Recognition of TtgR by a nanobody

TtgR is a helix-turn-helix transcriptional regulator, here from Burkholderiales. The site studied lay on a helical surface with a nonpolar patch and several acidic side chains.

Target sequence: MARRTKEEALATRELILDAAERVFHQRGVSRTSLQEIAKDAGLTRGAIYWHFDNKGELFHAMMERVTLPMMARMTEITPDDEARPLDKIRRNTATALRQVATEPQVRRVFEIAMQKVEYVDEMQEMQQRKISGRNECMDDMQRLLQIAQQLGHIKADAHLRNATIGLFALVGGIKYNWLLDPQAFDLEAVGLATLDAYLAGLKTSSVV

Starting nanobody: EVQLVESGGGLVQAGGSLRLSCVASGIIDSDSFTAWYRQPPGNERDWVATIKGINIAYADSVKGRFTVSRDNAKNTLYLQMNSLEPEDTATYYCWDKKRKIWGQGTLVTVSS

Predicted structure:
Amino acid sequence: MARRTKEEALATRELILDAAERVFHQRGVSRTSLQEIAKDAGLTRGAIYWHFDNKGELFHAMMERVTLPMMARMTEITPDDEARPLDKIRRNTATALRQVATEPQVRRVFEIAMQKVEYVDEMQEMQQRKISGRNECMDDMQRLLQIAQQLGHIKADAHLRNATIGLFALVGGIKYNWLLDPQAFDLEAVGLATLDAYLAGLKTSSVV
Amino acid sequence: EVQLVESGGGLVQAGGSLRLSCVASGIIDSDSFTAWYRQPPGNERDWVATIKGINIAYADSVKGRFTVSRDNAKNTLYLQMNSLEPEDTATYYCWDKKRKIWGQGTLVTVSS
Repeated sequence: MARRTKEEALATRELILDAAERVFHQRGVSRTSLQEIAKDAGLTRGAIYWHFDNKGELFHAMMERVTLPMMARMTEITPDDEARPLDKIRRNTATALRQVATEPQVRRVFEIAMQKVEYVDEMQEMQQRKISGRNECMDDMQRLLQIAQQLGHIKADAHLRNATIGLFALVGGIKYNWLLDPQAFDLEAVGLATLDAYLAGLKTSSVV
Repeated sequence: EVQLVESGGGLVQAGGSLRLSCVASGIIDSDSFTAWYRQPPGNERDWVATIKGINIAYADSVKGRFTVSRDNAKNTLYLQMNSLEPEDTATYYCWDKKRKIWGQGTLVTVSS
């Protein structure tokens, strides 16, 4: 009985998250109430409150359902990755861009997060969580750049923090612009070409 | 210094169940990314399941069969594995991203 209750609760939680994706995508986060999400899911508002304290927590959970699997696959650094850290950065970027371009759920969630949320009023606390998540991603990326610098793959005098900020901003900007107009360019191809150009500026140039 | 210790591995027949435990020697933030990974013999370590706060995610290969949970009072992460298949044979590891620590692993062998 207790195990079936947990399974039923997990299924209901997934229905709520599915509804949040639909309604937030259609109306934006600010214009959406928990009551509207409940109606879309065929549930009561009380059922939502059993799972989520407020709209911000629901939005955060919706985001993490997509980003946790992505992060889990990128976090491990193998010995081969330690030998080729820039290749790891490139593979992680390629995978993330391809998922945004080809997976409808991933695309929908990123559209909401980048283009349909305002971090004001009740959503203000979610800005701090977005900053924390960004910093975790940048720390992981910076670790790979640090390994690359120690191996002599990038310039010894490269400012790692600045390089990390720039790389994160570059990839983010490409994603943002693609999500505005997905027909305008090939996300993975353009994103990787841009990443390669950026990394070329950091690499220890052959004096050849 | 916080350490993670996995236990509960062993030999089980296909279709069977096991429950793995990962006990932390200190407090782990409930909002920390905490996860199970597994490394099949001769293969790379692969992600199994993650819990972070109230959010839970599973790899497609284990959805519906495995359940991750956490007991904050005991600083323990659990992995309930049901309907085990020979392909689930692996060393299972616990990971906490905030502290960047792995456990030592616990071996699960599923025989046909």

Numbering runs sequentially along each chain, without an antibody scheme. Nothing was assayed; all structures and effects on binding were computed.

Initially, the binder's F33, W47, T50 and A57 covered the target's L68, P69, M71 and A72, while its K52, R45 and K97 paired with target E64, E76 and D140, respectively. Every replacement was made in the binder, and each mutant was compared with its parent, the best design up to that point.

The first mutant carried I to V at positions 54 and 56, in CDR2. I54 had rested on target F52 and hydrogen-bonded through its backbone to R13; I56 had grazed L10. The binder was predicted to be about as sticky as before, and the parent stayed. Neither valine kept a steady contact, suggesting that these interactions contributed little.

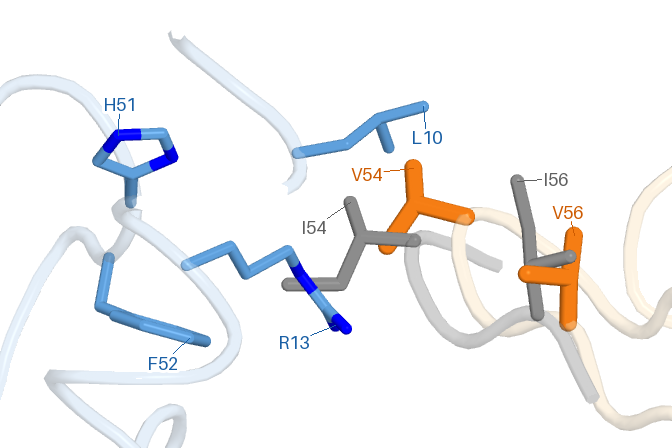
I to V at positions 54 and 56 near target L10, R13 and F52, with old side chains gray, new ones orange and target residues blue. The close-ups each come from a single predicted structure, whose polar contacts are dashed; the text follows the consensus of the predictions, so the two can differ.

I to L at position 54 was combined with K to P at position 97, in CDR3, where lysine had lain against target M71 and paired with D140. The mutant was computed to be affinity-lowering and was dropped. No reliable pose emerged. Proline removes the charge and constrains the backbone, either of which may have hurt.

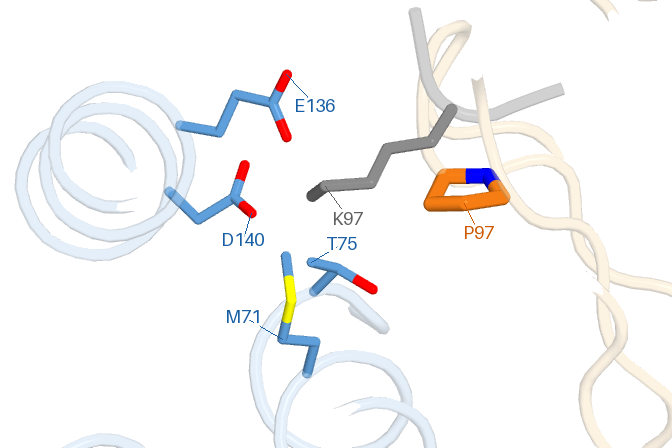
K to P at position 97, with target M71, E136 and D140.

Next came N to F at position 55 and W to Q at position 95. N55 had hydrogen-bonded to target R13 and E64; W95 had brushed T75. This mutant bound far worse in the model and was discarded. It could not be placed confidently, although phenylalanine plainly could not reproduce those hydrogen bonds.

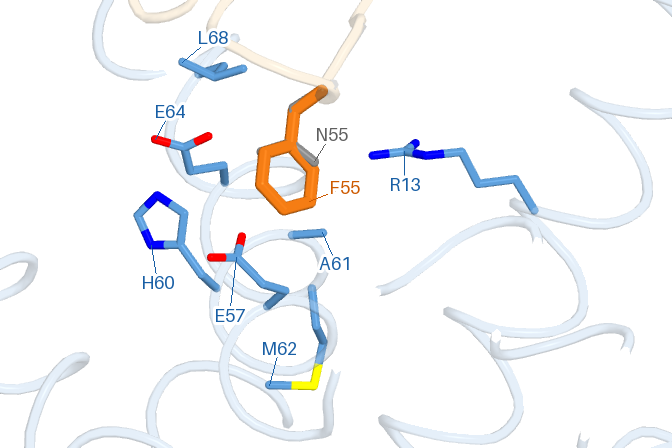
N to F at position 55, laid onto the parent's pose, with target R13, A61 and E64.

The same asparagine was changed in N to S at position 55, alongside I to L at position 56, near target L10. The mutant was expected to surpass its parent by far, and succeeded it. S55 kept the hydrogen bond to E64, L56 made only glancing contacts, and binder A57 reached target L68. A smaller polar residue may have let the loop settle closer, though neither replacement was tested alone.

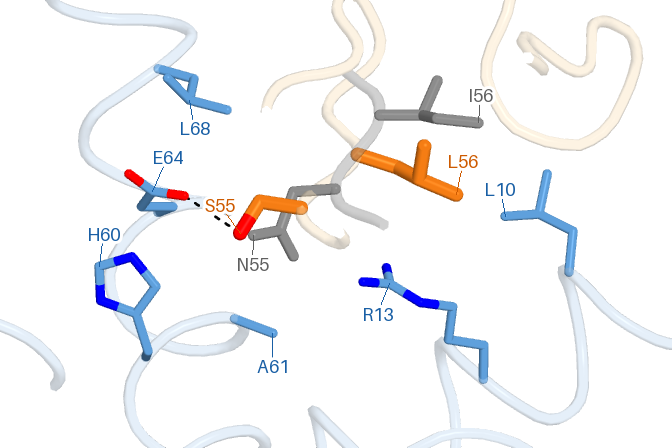
N to S at position 55 and I to L at position 56, with target L10, R13, E64 and L68.

S to P at position 55 altered the partner of target E64, while W to F at position 95 changed a residue now without steady contact. Predicted binding was greatly diminished, and the parent stood. No dependable pose was found; the lost hydroxyl, a stiffened loop or the missing tryptophan could have been responsible.

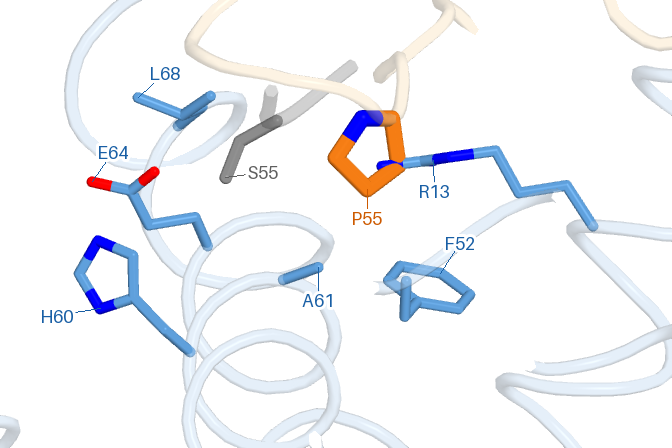
S to P at position 55, laid onto the parent's pose, with target A61, E64 and L68.

Another mutant had K to R at positions 52 and 100. K52 had paired with target E64 and lain on L68; K100 had no lasting partner. The replacements rendered the modelled binder stickier, and both were carried forward. R52 bridged E64 and E136, while R100 paired with D140 and lay against R143 despite their like charges. Arginine's broad, flat head probably suited this pairing and stacking.

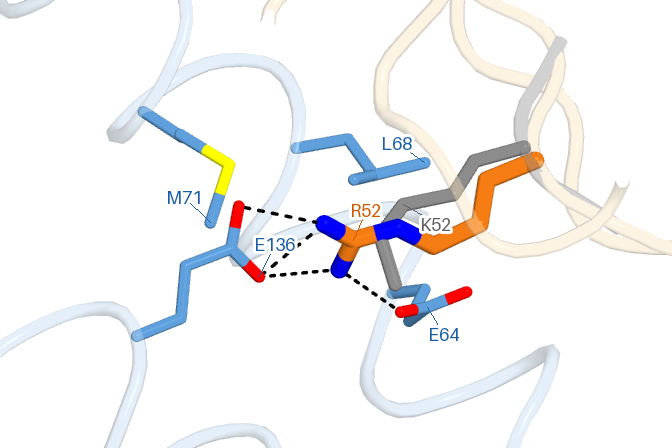
K to R at position 52, with target E64, L68 and E136.

T to M at position 34, a CDR1 residue without target contact, accompanied K to R at position 97, where lysine had touched target M71 and bridged E136 and D140. The pair was predicted to lower affinity and was not kept. M34 gained no partner. R97 retained the D140 salt bridge but exchanged that with E136 for a hydrogen bond to its backbone, and several CDR2 contacts lapsed. The bulkier head may have fitted less well here.

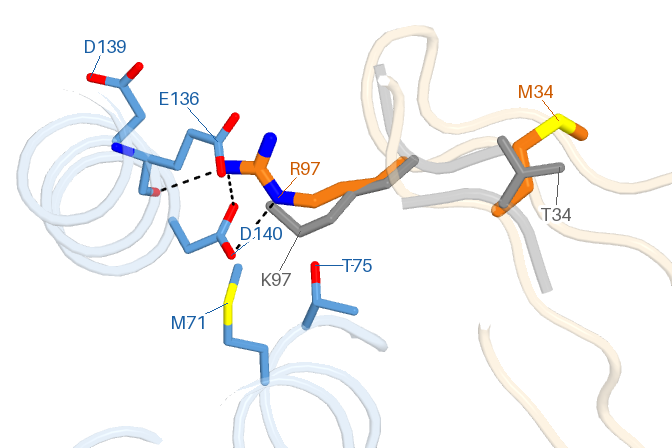
K to R at position 97 and T to M at position 34, with target M71, E136 and D140.

R to G at position 52 came with L to S at position 56. R52 had engaged target E64, L68 and E136, and L56 had rested on R13. The mutant was computed to bind far worse and was set aside. Both positions lost nearly all contact, the pose shifted, and binder F33 left the nonpolar patch. A long, basic side chain at 52 probably helped anchor the binder.

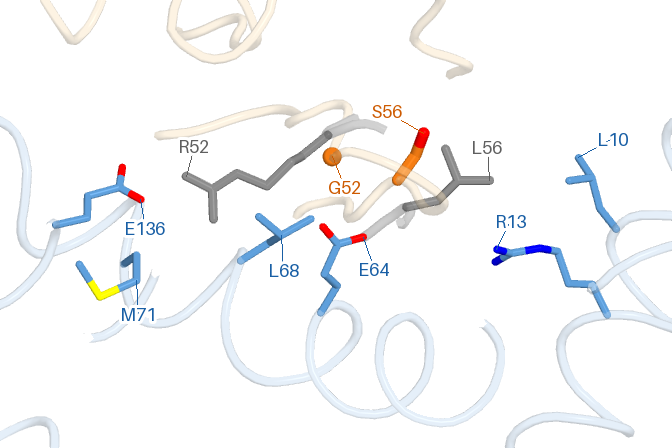
R to G at position 52 and L to S at position 56, with target R13, E64, L68 and E136.

D to S at position 29, which had no steady partner, was joined to L to A at position 56, beside target R13. This mutant was expected to fall short of the parent, which remained. Neither new residue held a contact, and binder I54 lost its own, perhaps because the loop was less well supported.

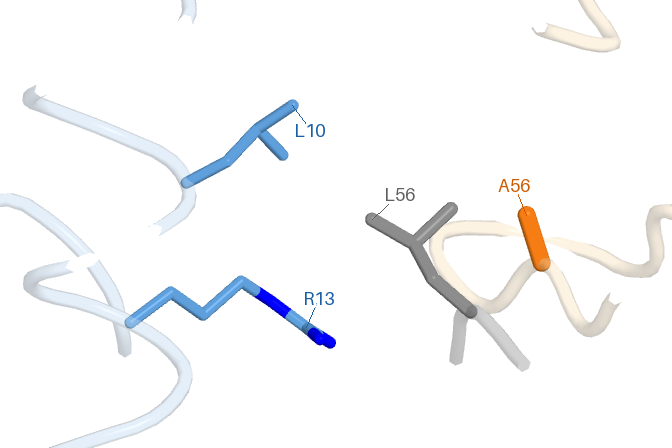
L to A at position 56, with target L10 and R13.

S to I at position 55 and L to W at position 56 enlarged the residues facing target E64 and R13. Modelled binding was diminished, and neither was retained. I55 lay against A61, E64 and L68, and W56 against L10 and R13, but the hydrogen bond to E64 was gone. Added nonpolar bulk apparently did not compensate.

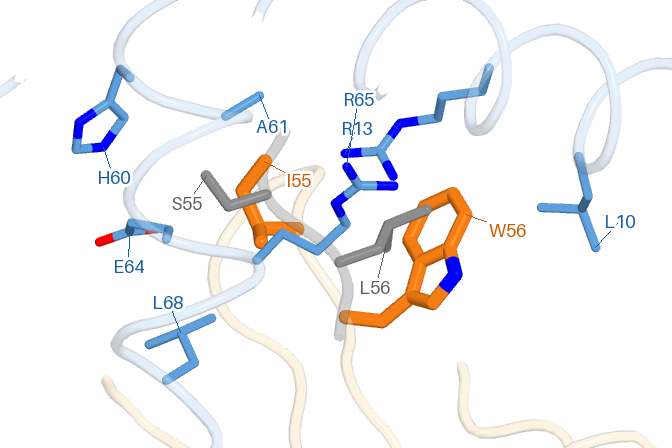
S to I at position 55 and L to W at position 56, with target L10, R13, A61 and E64.

I to K at position 54 was paired with L to A at position 56. I54 had met target R13, F52 and E57, and L56 had met R13. The binder was predicted to be roughly as sticky as its parent, which was kept. K54 merely skimmed R13 and A56 had no partner, again suggesting a dispensable edge of the interface.

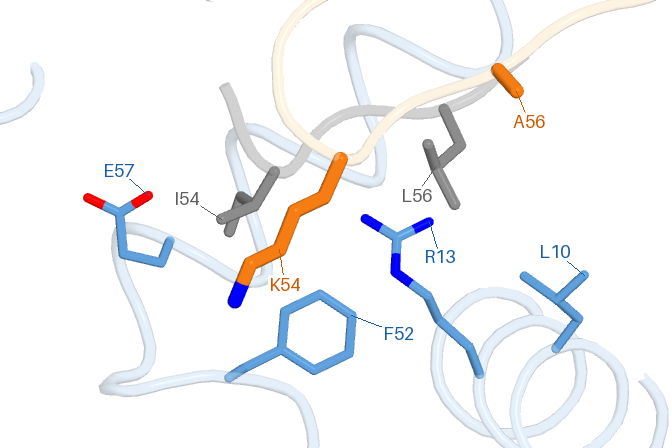
I to K at position 54 and L to A at position 56, with target R13, F52 and E57.

L to A at position 56, next to target R13, recurred with K to G at position 98, which had no steady contact. The combination was computed to be affinity-lowering and was abandoned. Neither new residue engaged the target, and binder R52 lost its bridge to E64. Since A56 had been tolerated once, glycine may have loosened CDR3, but the contacts did not settle this.

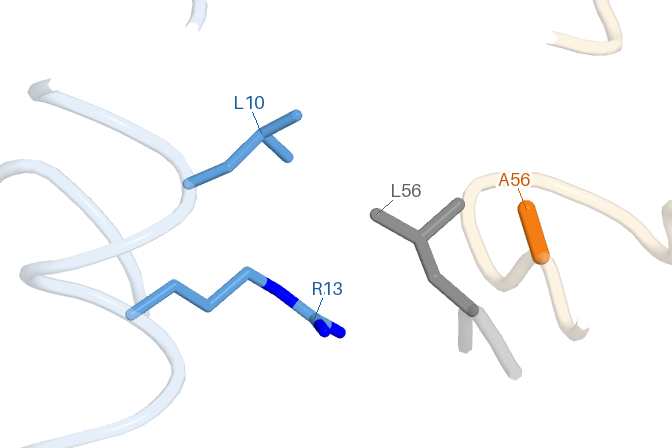
L to A at position 56, with target L10 and R13.

T to M at position 34, away from the target, was then combined with R to K at position 52, where arginine had bridged target E64 and E136 and covered L68. The mutant bound better in the model and became the parent. K52 kept L68 and E136; M34 touched no target residue. The pose shifted: binder I54 lost its contacts, while F33, Y37 and R45 gained packing on target T75, E76 and T78, respectively. That loop may have offered a better seat, though neither replacement could be credited alone.

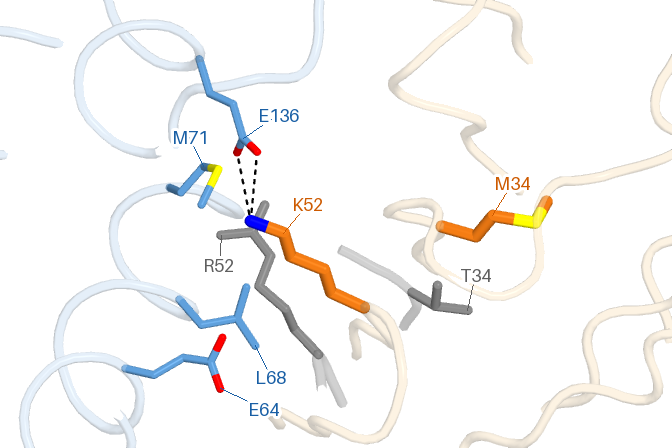
R to K at position 52 and T to M at position 34, with target E64, L68 and E136.

F to Y at position 33 was made with R to N at position 100. F33 had covered target L68, M71, A72 and T75; R100 had held D140, R143 and the backbone of D139. The mutant was expected to fall far short of the parent and was dropped. Y33 lost A72, and N100 had no steady partner. Asparagine was probably too short and lacked the charge, while tyrosine's hydroxyl may have suited the nonpolar patch poorly.

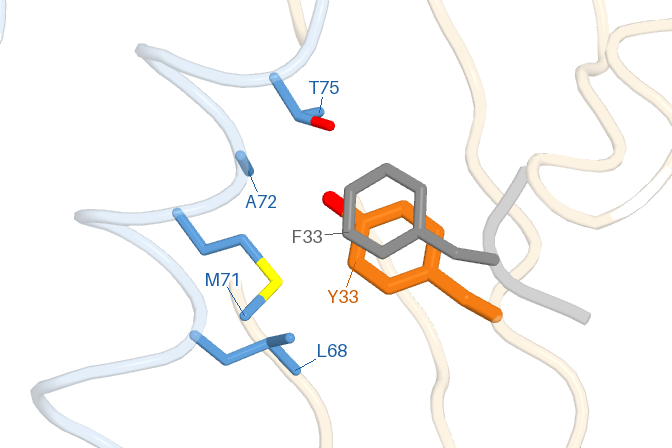
F to Y at position 33, with target L68, M71, A72 and T75.

T to N at position 50 accompanied K to R at position 97. T50 had rested on target L68; K97 had hydrogen-bonded to T75 and paired with D140. Predicted binding was greatly diminished, leaving the parent in place. N50 made only light contacts, R97 left T75 for M71 and E136, and the pose moved, losing packing along the target's loop. An extra salt bridge, to E136, seemingly could not offset this.

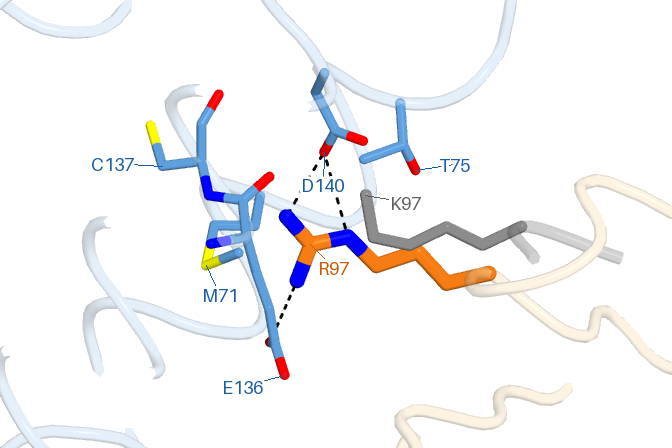
K to R at position 97, with target M71, T75, E136 and D140.

L to F at position 56, which had grazed target L68, came with R to W at position 100, the partner of D139, D140 and R143. These rendered the modelled binder far less sticky and were not adopted. F56 lay on L10 and R13, and W100 on T75, I77 and R143, but its polar bonds were gone. Aromatic packing was apparently no substitute for charge beside D140.

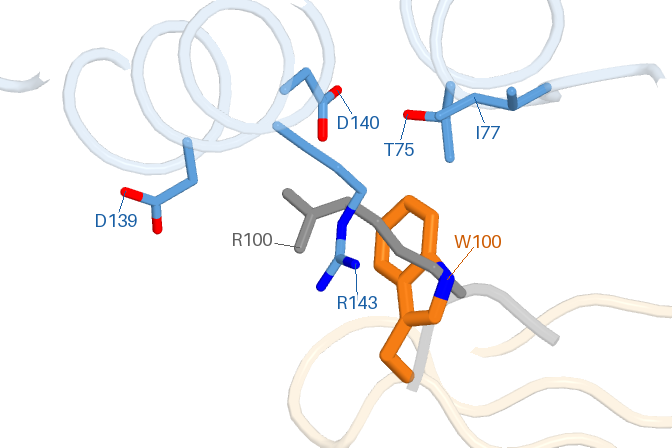
R to W at position 100, with target T75, I77, D140 and R143.

The best design carried M34, S55, L56 and R100, with lysine restored at position 52. It had a confidently modelled interface and was predicted to bind far better than the start.

Final nanobody: EVQLVESGGGLVQAGGSLRLSCVASGIIDSDSFMAWYRQPPGNERDWVATIKGISLAYADSVKGRFTVSRDNAKNTLYLQMNSLEPEDTATYYCWDKKRRIWGQGTLVTVSS

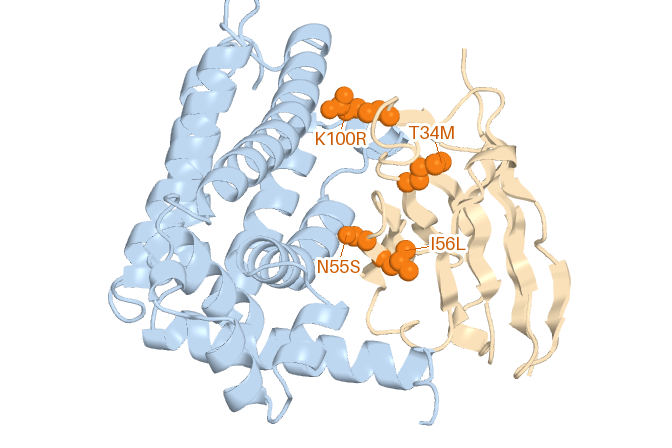
The final complex, with the target pale blue, the binder pale orange and side chains differing from the start as orange spheres.

The predictions favored a binder that covered the target's L68 to A72 patch with F33, W47, T50 and A57, and followed its T75 to T78 loop with Y37, R45, W95 and W102. Around this core they favored a long basic residue at 52 for target E136, a small hydrogen-bonding residue at 55 for E64, and lysine at 97 with arginine at 100 for D140. Position 54 tolerated variation. Because replacements came in pairs, the cautions remained inferences: avoid proline or glycine at the anchoring positions, nonpolar bulk at 55, arginine at 97, an uncharged residue at 100, and more polar side chains at 33 and 50.